User: Here is a nanobody and its target, a CSD domain-containing protein from Rubrivirga.

Target: MIKGTITQFDARRGTGFVRHHRGDHGIPFSLRHAADHDLAHGDAVEFTVRGGKAGVAAHGVRRVRATS

Starting nanobody: QVQLQESGGGLVQAGGSLRLSCAASGRFFWYLIIGWFRQAPGKEREFVAAIAIIDDETKYVDSVKGRFTISRDNSKNTVYLEMNSLKPEDTAVYYCGAQWFTDEIGEDVSDYQYWGQGTQVTVSS

Backbone model:
Amino acid sequence: MIKGTITQFDARRGTGFVRHHRGDHGIPFSLRHAADHDLAHGDAVEFTVRGGKAGVAAHGVRRVRATS
Amino acid sequence: QVQLQESGGGLVQAGGSLRLSCAASGRFFWYLIIGWFRQAPGKEREFVAAIAIIDDETKYVDSVKGRFTISRDNSKNTVYLEMNSLKPEDTAVYYCGAQWFTDEIGEDVSDYQYWGQGTQVTVSS
């Protein structure tokens, strides 16, 4: 899992972007492939990256708790 | 989506050195694991070394530890394999491959989704 931050999120469309702090580009994601559905801009998350015909996307996006 | 280009192969005497390059195209270089594999005539393609770009974690097959070094140059989206103390048994076509980042660097050909064309390394005695 890659750790990162949601840098954009459109709640109406259920889509957004995530980025690791060393990463050079935000990776698109959709709630259709996310593990959590209550995501928002600025959330600390973890995710995986998948490639395909439609391009690169983040999958399994879920919020990382900033506790302990 | 990801295109890979190897270079730097050639003919070298035993005990010599070569540096292979793998140039990666694409906008998500930081999210890749880049690995080197090799294939000698009549043998299956085997893992040599890999680096995860996001955290610089590396992995090597035992037979090359201490002799080969994998590294990267982020300004050029390029990964290098510096091969020292070369032996005739290192003779092979060397391929670079890429997989998307995962917690465990893959050592199997099937773990890698993108491949370059290969570059020949020949070590003579």
């Amino acid at each position: 899992m890659i750790k990162g931050t949601i840098t954009q999120f459109d709640a109406r469309r259920g889509t957004g972007f995530v980025r690791h702090h060393r990463g050079d580009h935000g990776i698109p994601f959709s709630l259709r492939h996310a593990a959590d559905h209550d995501l928002a801009h600025g959330d600390a998350v973890e995710f995986t990256v998948r490639g395909g015909k439609a391009g690169v996307a983040a999958h399994g996006v879920r919020r990382v708790r900033a506790t302990s | 989506q990801v295109q890979l280009q190897e270079s730097g192969g050639g003919l070298v005497q035993a005990g010599g050195s070569l540096r292979l390059s793998c140039a990666a195209s694409g906008r998500f270089f930081w999210y890749l694991i880049i690995g080197w594999f090799r294939q000698a005539p009549g043998k299956e393609r085997e893992f040599v070394a890999a680096i995860a770009i996001i955290d610089d974690e590396t992995k090597y097959v035992d037979s090359v530890k201490g002799r080969f070094t994998i590294s990267r140059d982020n300004s050029k989206n390029t990964v290098y394999l510096e091969m020292n103390s070369l032996k005739p048994e290192d003779t092979a076509v060397y391929y670079c491959g890429a997989q998307w980042f995962t917690d465990e660097i893959g050592e199997d050909v099937s773990d890698y989704q993108y491949w370059g064309q290969g570059t020949q390394v020949t070590v003579s005695s």

How does it sit?

Model: Every structure and binding effect here comes from computation, not measurement. Numbering is sequential, not an antibody scheme. The nanobody's CDR1 lies along the target's His20–Ile27 stretch, CDR2 meets target His20 and Arg22, and CDR3 reaches target Ile2 and the surface around Val49 and Val56. This design is the first baseline.

User: What does a trial of Y31Q, F101Y and D103W do?

Model: Nanobody Tyr31 packs against target Ile2, His20, Gly23, Ile27 and Val49, hydrogen-bonding to the His20 and His25 backbones. Phe101 touches target Ile2, and Asp103 bonds to target Met1's backbone. Predicted affinity decreases sharply, and no reliable pose emerges. Losing the well-connected tyrosine is a plausible cause.

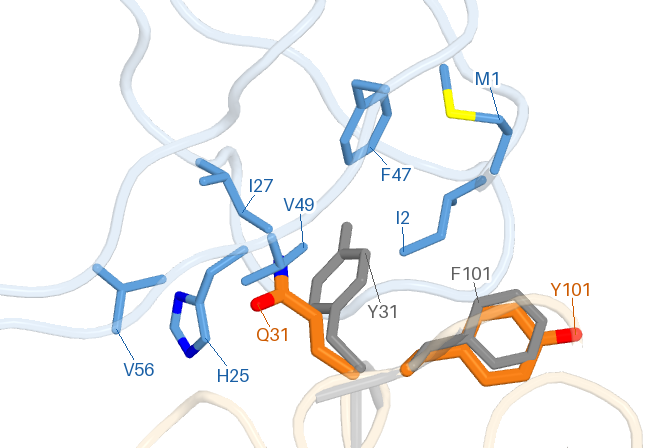
Y31Q and F101Y, overlaid on the baseline pose near target Ile2 and Ile27, with old side chains gray, new ones orange and target residues blue. The close-ups each come from a single predicted structure, whose polar contacts are dashed; only those that persist from model to model count as bonds in the text.

User: And W30E, I54L and T102E?

Model: Trp30 rests on target Arg22, Gly23 and Asp24. Ile54 touches target His20 and bonds to Arg22 through its own backbone, while Thr102 has no steady partner. The modelled interface improves, making this the baseline. Glu30 hydrogen-bonds to target His25 and the Asp24 and His25 backbones, and Leu54 adds packing against Arg22. These gains may outweigh Asp24's nearby negative charge.

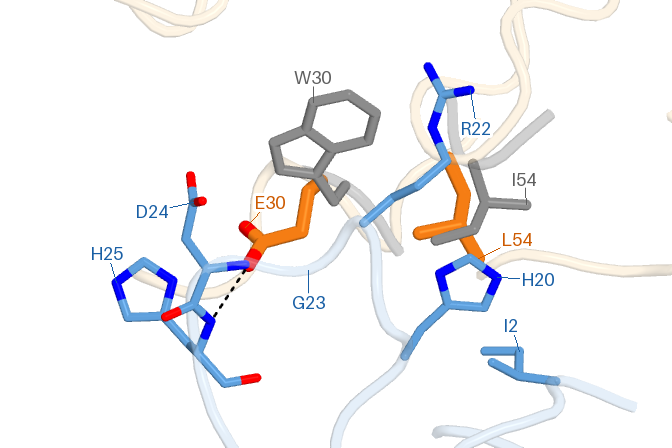
W30E and I54L beside target Arg22, Asp24 and His25.

User: What about E30D, L54I and F101D?

Model: These alter the side chains meeting target His25, Arg22 and Ile2, respectively. The variant comes out far behind in the prediction. Asp30, apparently too short, loses the His25 bonds, Ile54 stops packing against Arg22, and Asp101 sets a charge against hydrophobic Ile2.

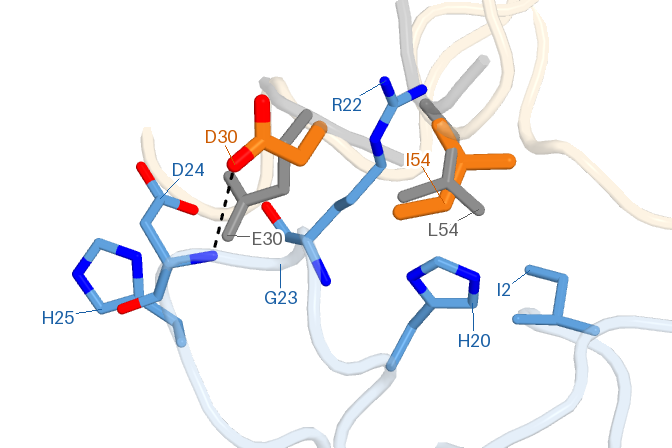
E30D and L54I near target Arg22 and His25.

User: Y31W, D103Y and Y114R?

Model: Tyr31 bonds to the target backbone, while Asp103 and Tyr114 only graze target Met1 and Gly51. The modelled interface deteriorates badly, leaving the pose uncertain. Tryptophan is bulkier and lacks tyrosine's hydroxyl, so it may fit poorly.

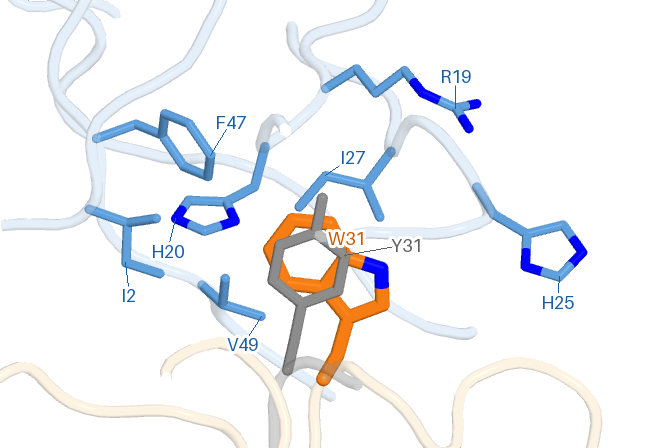
Y31W among target Ile2, His20 and Ile27.

User: How do L54R, D56N and F101N fare?

Model: Leu54 packs against target His20 and Arg22, Asp56 brushes Arg22, and Phe101 touches Ile2. Predicted affinity decreases greatly, with no dependable pose. Adding positive charge and removing negative charge near Arg22 could be unfavorable.

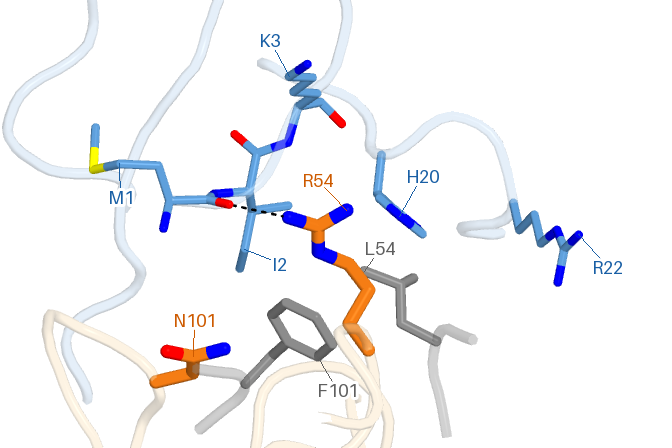
L54R and F101N near target Ile2, His20 and Arg22.

User: Suppose we make E30R, L54E and D56H.

Model: Glu30 bonds to target Asp24 and His25, and the other two border Arg22. This comes out well behind in the prediction, without a trustworthy pose. Arginine cannot accept hydrogen bonds as glutamate does, which may matter more than its attraction to Asp24.

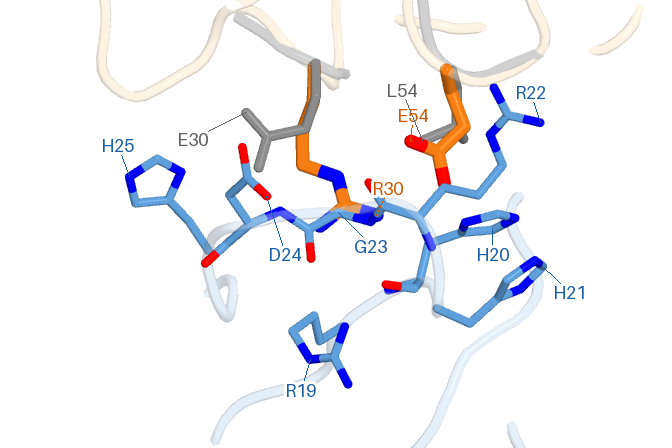
E30R and L54E, overlaid on the baseline pose near target Arg22 and Asp24.

User: What about staying aromatic, with F28Y, Y31F and F101Y?

Model: Phe28 lies against target His25, Ile27 and Val56, Tyr31 bonds to the His20 and His25 backbones, and Phe101 meets Ile2. The modelled interface deteriorates markedly. Tyr28 gains a bond to target Gly26's backbone, but Phe31 makes neither of tyrosine's bonds, and Glu30's bonds to His25 vanish too. The missing hydroxyl is a likely contributor.

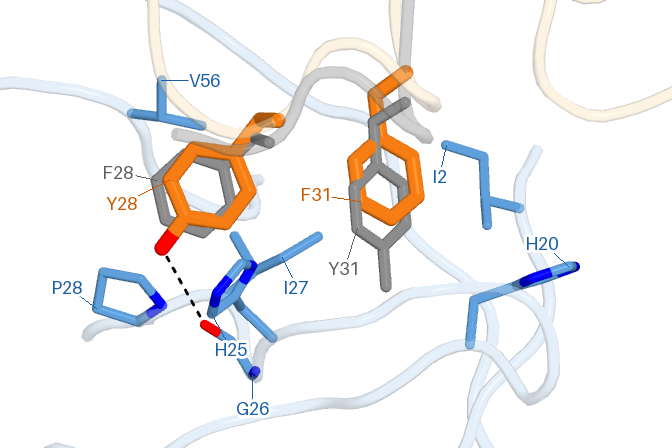
Y31F and F28Y around target His20, His25 and Ile27.

User: Y31A, D56E and F101Y?

Model: Tyr31 and Phe101 both touch target Ile2, and Asp56 skims Arg22. Predicted affinity decreases steeply, and the placement is unresolved. Alanine presumably leaves the tyrosine's space unfilled.

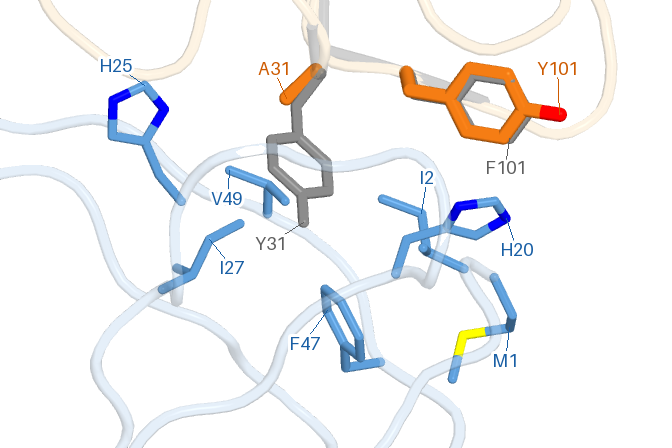
Y31A and F101Y, overlaid on the baseline pose near target Ile2 and His20.

User: What happens with R27I, F28L and W100H?

Model: Arg27 grazes target His25 and Gly26, Phe28 covers His25, Ile27 and Val56, and Trp100 covers Val49, Arg50 and Val56. The variant comes out far behind in the prediction, lacking a convincing pose. Smaller side chains may leave this largely hydrophobic surface poorly covered.

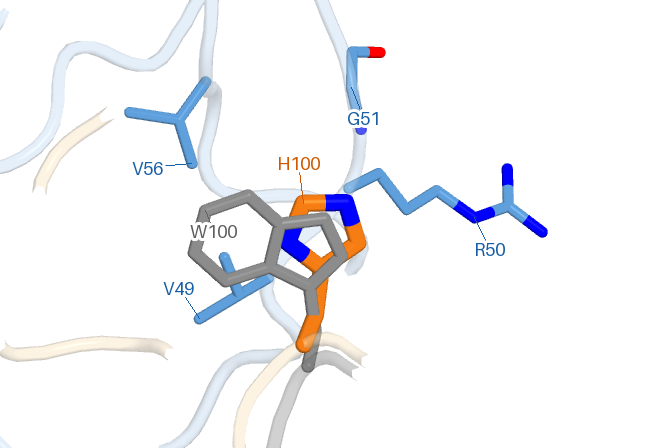
W100H beside target Val49, Arg50 and Val56.

User: And F101D with D103E?

Model: Phe101 packs against target Ile2, and Asp103 brushes Met1. Predicted affinity decreases. Asp101 hardly reaches Ile2, Glu103 stays marginal, and Trp100 loses target Arg50. A new backbone bond between Glu102 and target Met1 apparently cannot offset the lost packing.

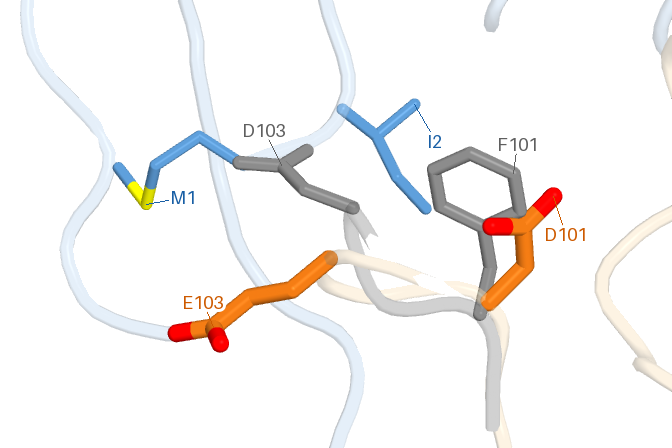
F101D and D103E near target Met1 and Ile2.

User: F101V and Y114Q?

Model: Phe101 meets target Ile2, and Tyr114 skims Gly51. The variant comes out ahead in the prediction and becomes the baseline. Val101 keeps the Ile2 contact, Gln114 has no steady partner, and Trp100 gains target Gly51. A compact hydrophobic residue may let the loop settle better.

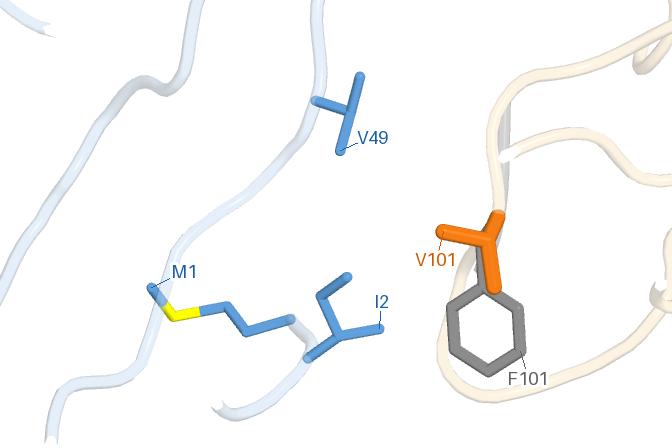
F101V near target Ile2 and Val49.

User: How about F28Y, A52R and Q114Y?

Model: Phe28 rests on target His25, Ile27 and Val56, while the other two lack stable contacts. The modelled interface improves, and these replacements carry forward. Tyr28 keeps the same partners, Arg52 finds none, Tyr114 grazes target Gly51, and Asp103 loses a bond to target Met1. The contacts do not explain the gain.

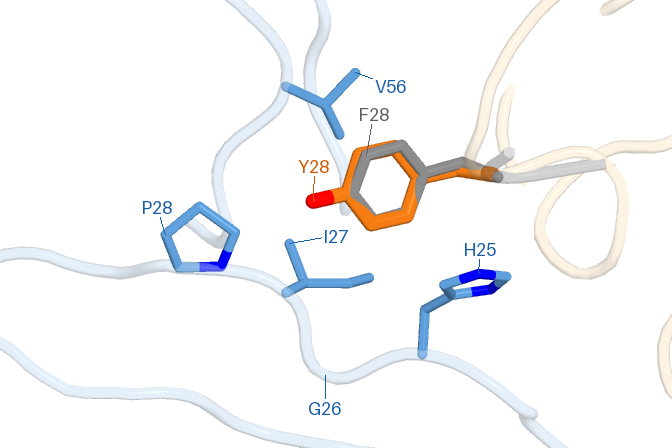
F28Y against target His25, Ile27 and Val56.

User: D55W, G106S and V109P?

Model: Asp55 only brushes target Arg22, and the others make no lasting contact. Predicted affinity increases, giving a new baseline. Trp55 packs against target His20 and Arg22, flat side chains that suit an aromatic ring. That may explain the gain, though Ser106 and Pro109 could help indirectly by shaping CDR3.

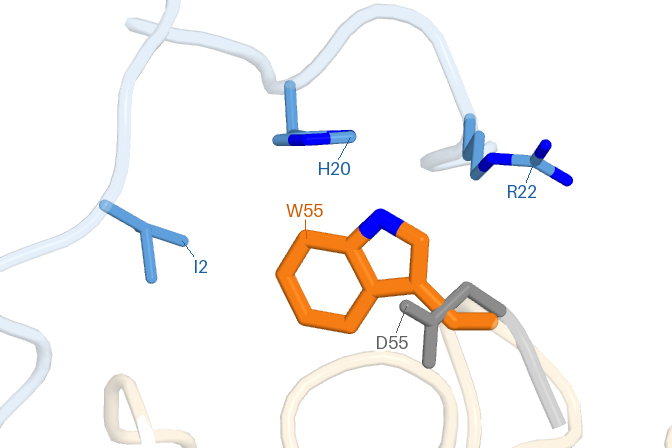
D55W beside target His20 and Arg22.

User: What do E30D, Y31F and L54I do now?

Model: Glu30 and Tyr31 hydrogen-bond along the target's His20–His25 loop, and Leu54 packs against His20 and Arg22. The modelled interface deteriorates severely, with no credible pose. Although conservative, these replacements probably weaken several holds on one loop.

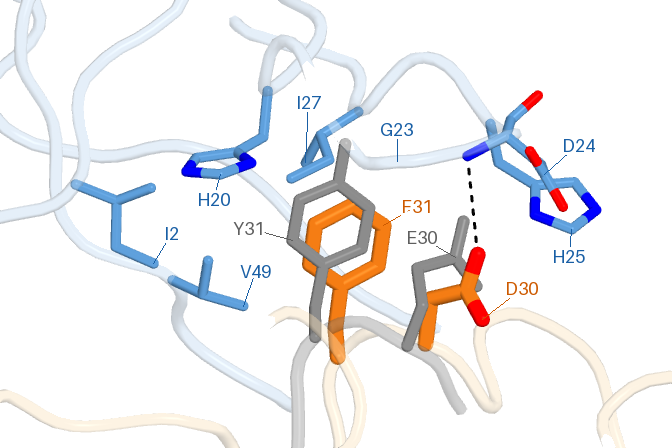
Y31F and E30D near target His20, Asp24 and His25.

User: And E30D, W55D and Q113D?

Model: Glu30 bonds to target Asp24 and His25, Trp55 covers His20 and Arg22, and Gln113 skims Gly51. Predicted affinity decreases substantially. Asp30 loses His25 while staying near Asp24's negative charge, Asp55 merely grazes Arg22, and Asp113 has no steady partner. Lost bonding and packing probably both count.

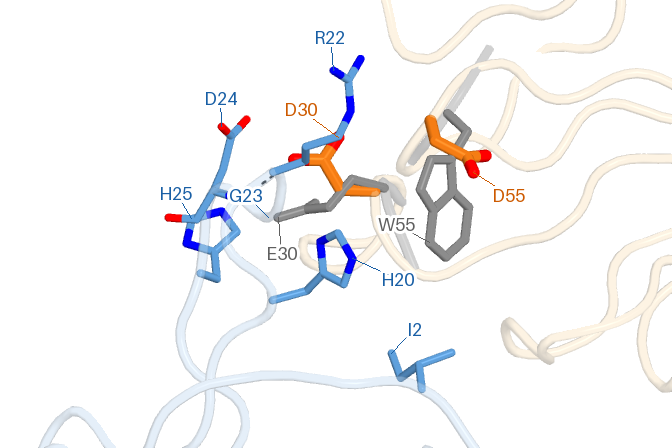
E30D and W55D near target Arg22, Asp24 and His25.

User: What about Y28E, E30I and E102D?

Model: Tyr28 covers target His25, Ile27 and Val56, Glu30 bonds to Asp24 and His25, and Glu102 brushes Met1. This comes out far behind in the prediction. Asp102 bonds to target Met1's backbone, but Glu28 retains only Val56, Ile30 loses glutamate's hydrogen bonds, and Tyr31 loses target His20. CDR1's grip seems to loosen as a whole.

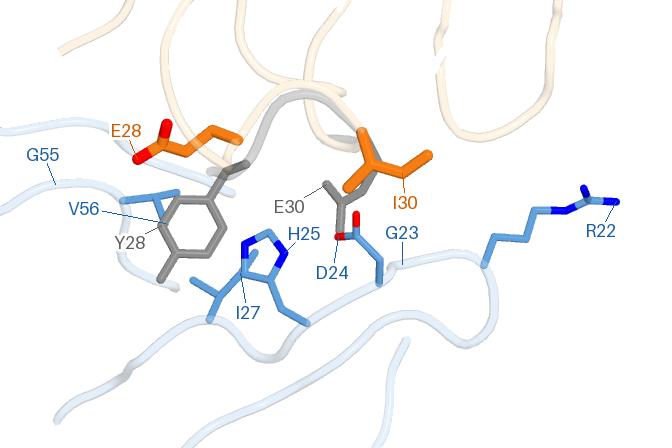
E30I and Y28E near target Asp24, His25 and Val56.

User: Which design is best overall?

Model: The baseline carrying F28Y, W30E, A52R, I54L, D55W, F101V, T102E, G106S and V109P. It comes out far ahead of the start in the prediction, with a confidently modelled interface.

Its sequence: QVQLQESGGGLVQAGGSLRLSCAASGRYFEYLIIGWFRQAPGKEREFVAAIRILWDETKYVDSVKGRFTISRDNSKNTVYLEMNSLKPEDTAVYYCGAQWVEDEISEDPSDYQYWGQGTQVTVSS

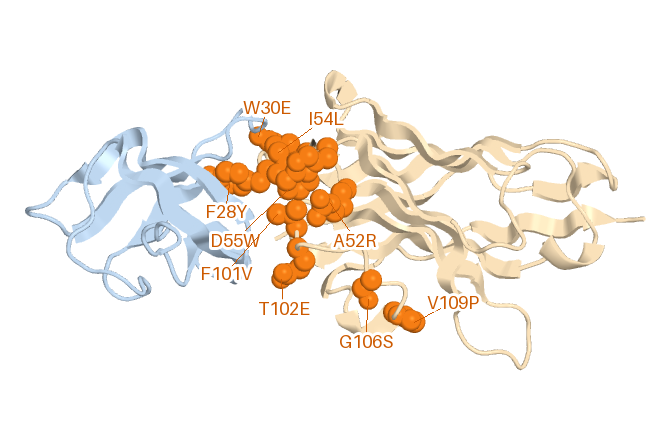
The final complex, with target pale blue, nanobody pale orange and changed side chains as orange spheres.

User: What does this target want from a binder?

Model: The predictions favor hydrogen bonds to its His20–His25 loop, surrounded by hydrophobic packing. On the nanobody, that means tyrosine at 31 for both ring and hydroxyl, and glutamate at 30 to reach target His25. They favor an aromatic at 28 and tryptophan at 100 around target Val56, leucine at 54 and tryptophan at 55 against target His20 and Arg22, and a compact hydrophobic residue at 101 against target Ile2.

They disfavor replacing Tyr31, shortening Glu30, shrinking the rings at 28 and 100, and putting charge at 54 or 101. Since replacements always come in groups here, each preference remains an inference.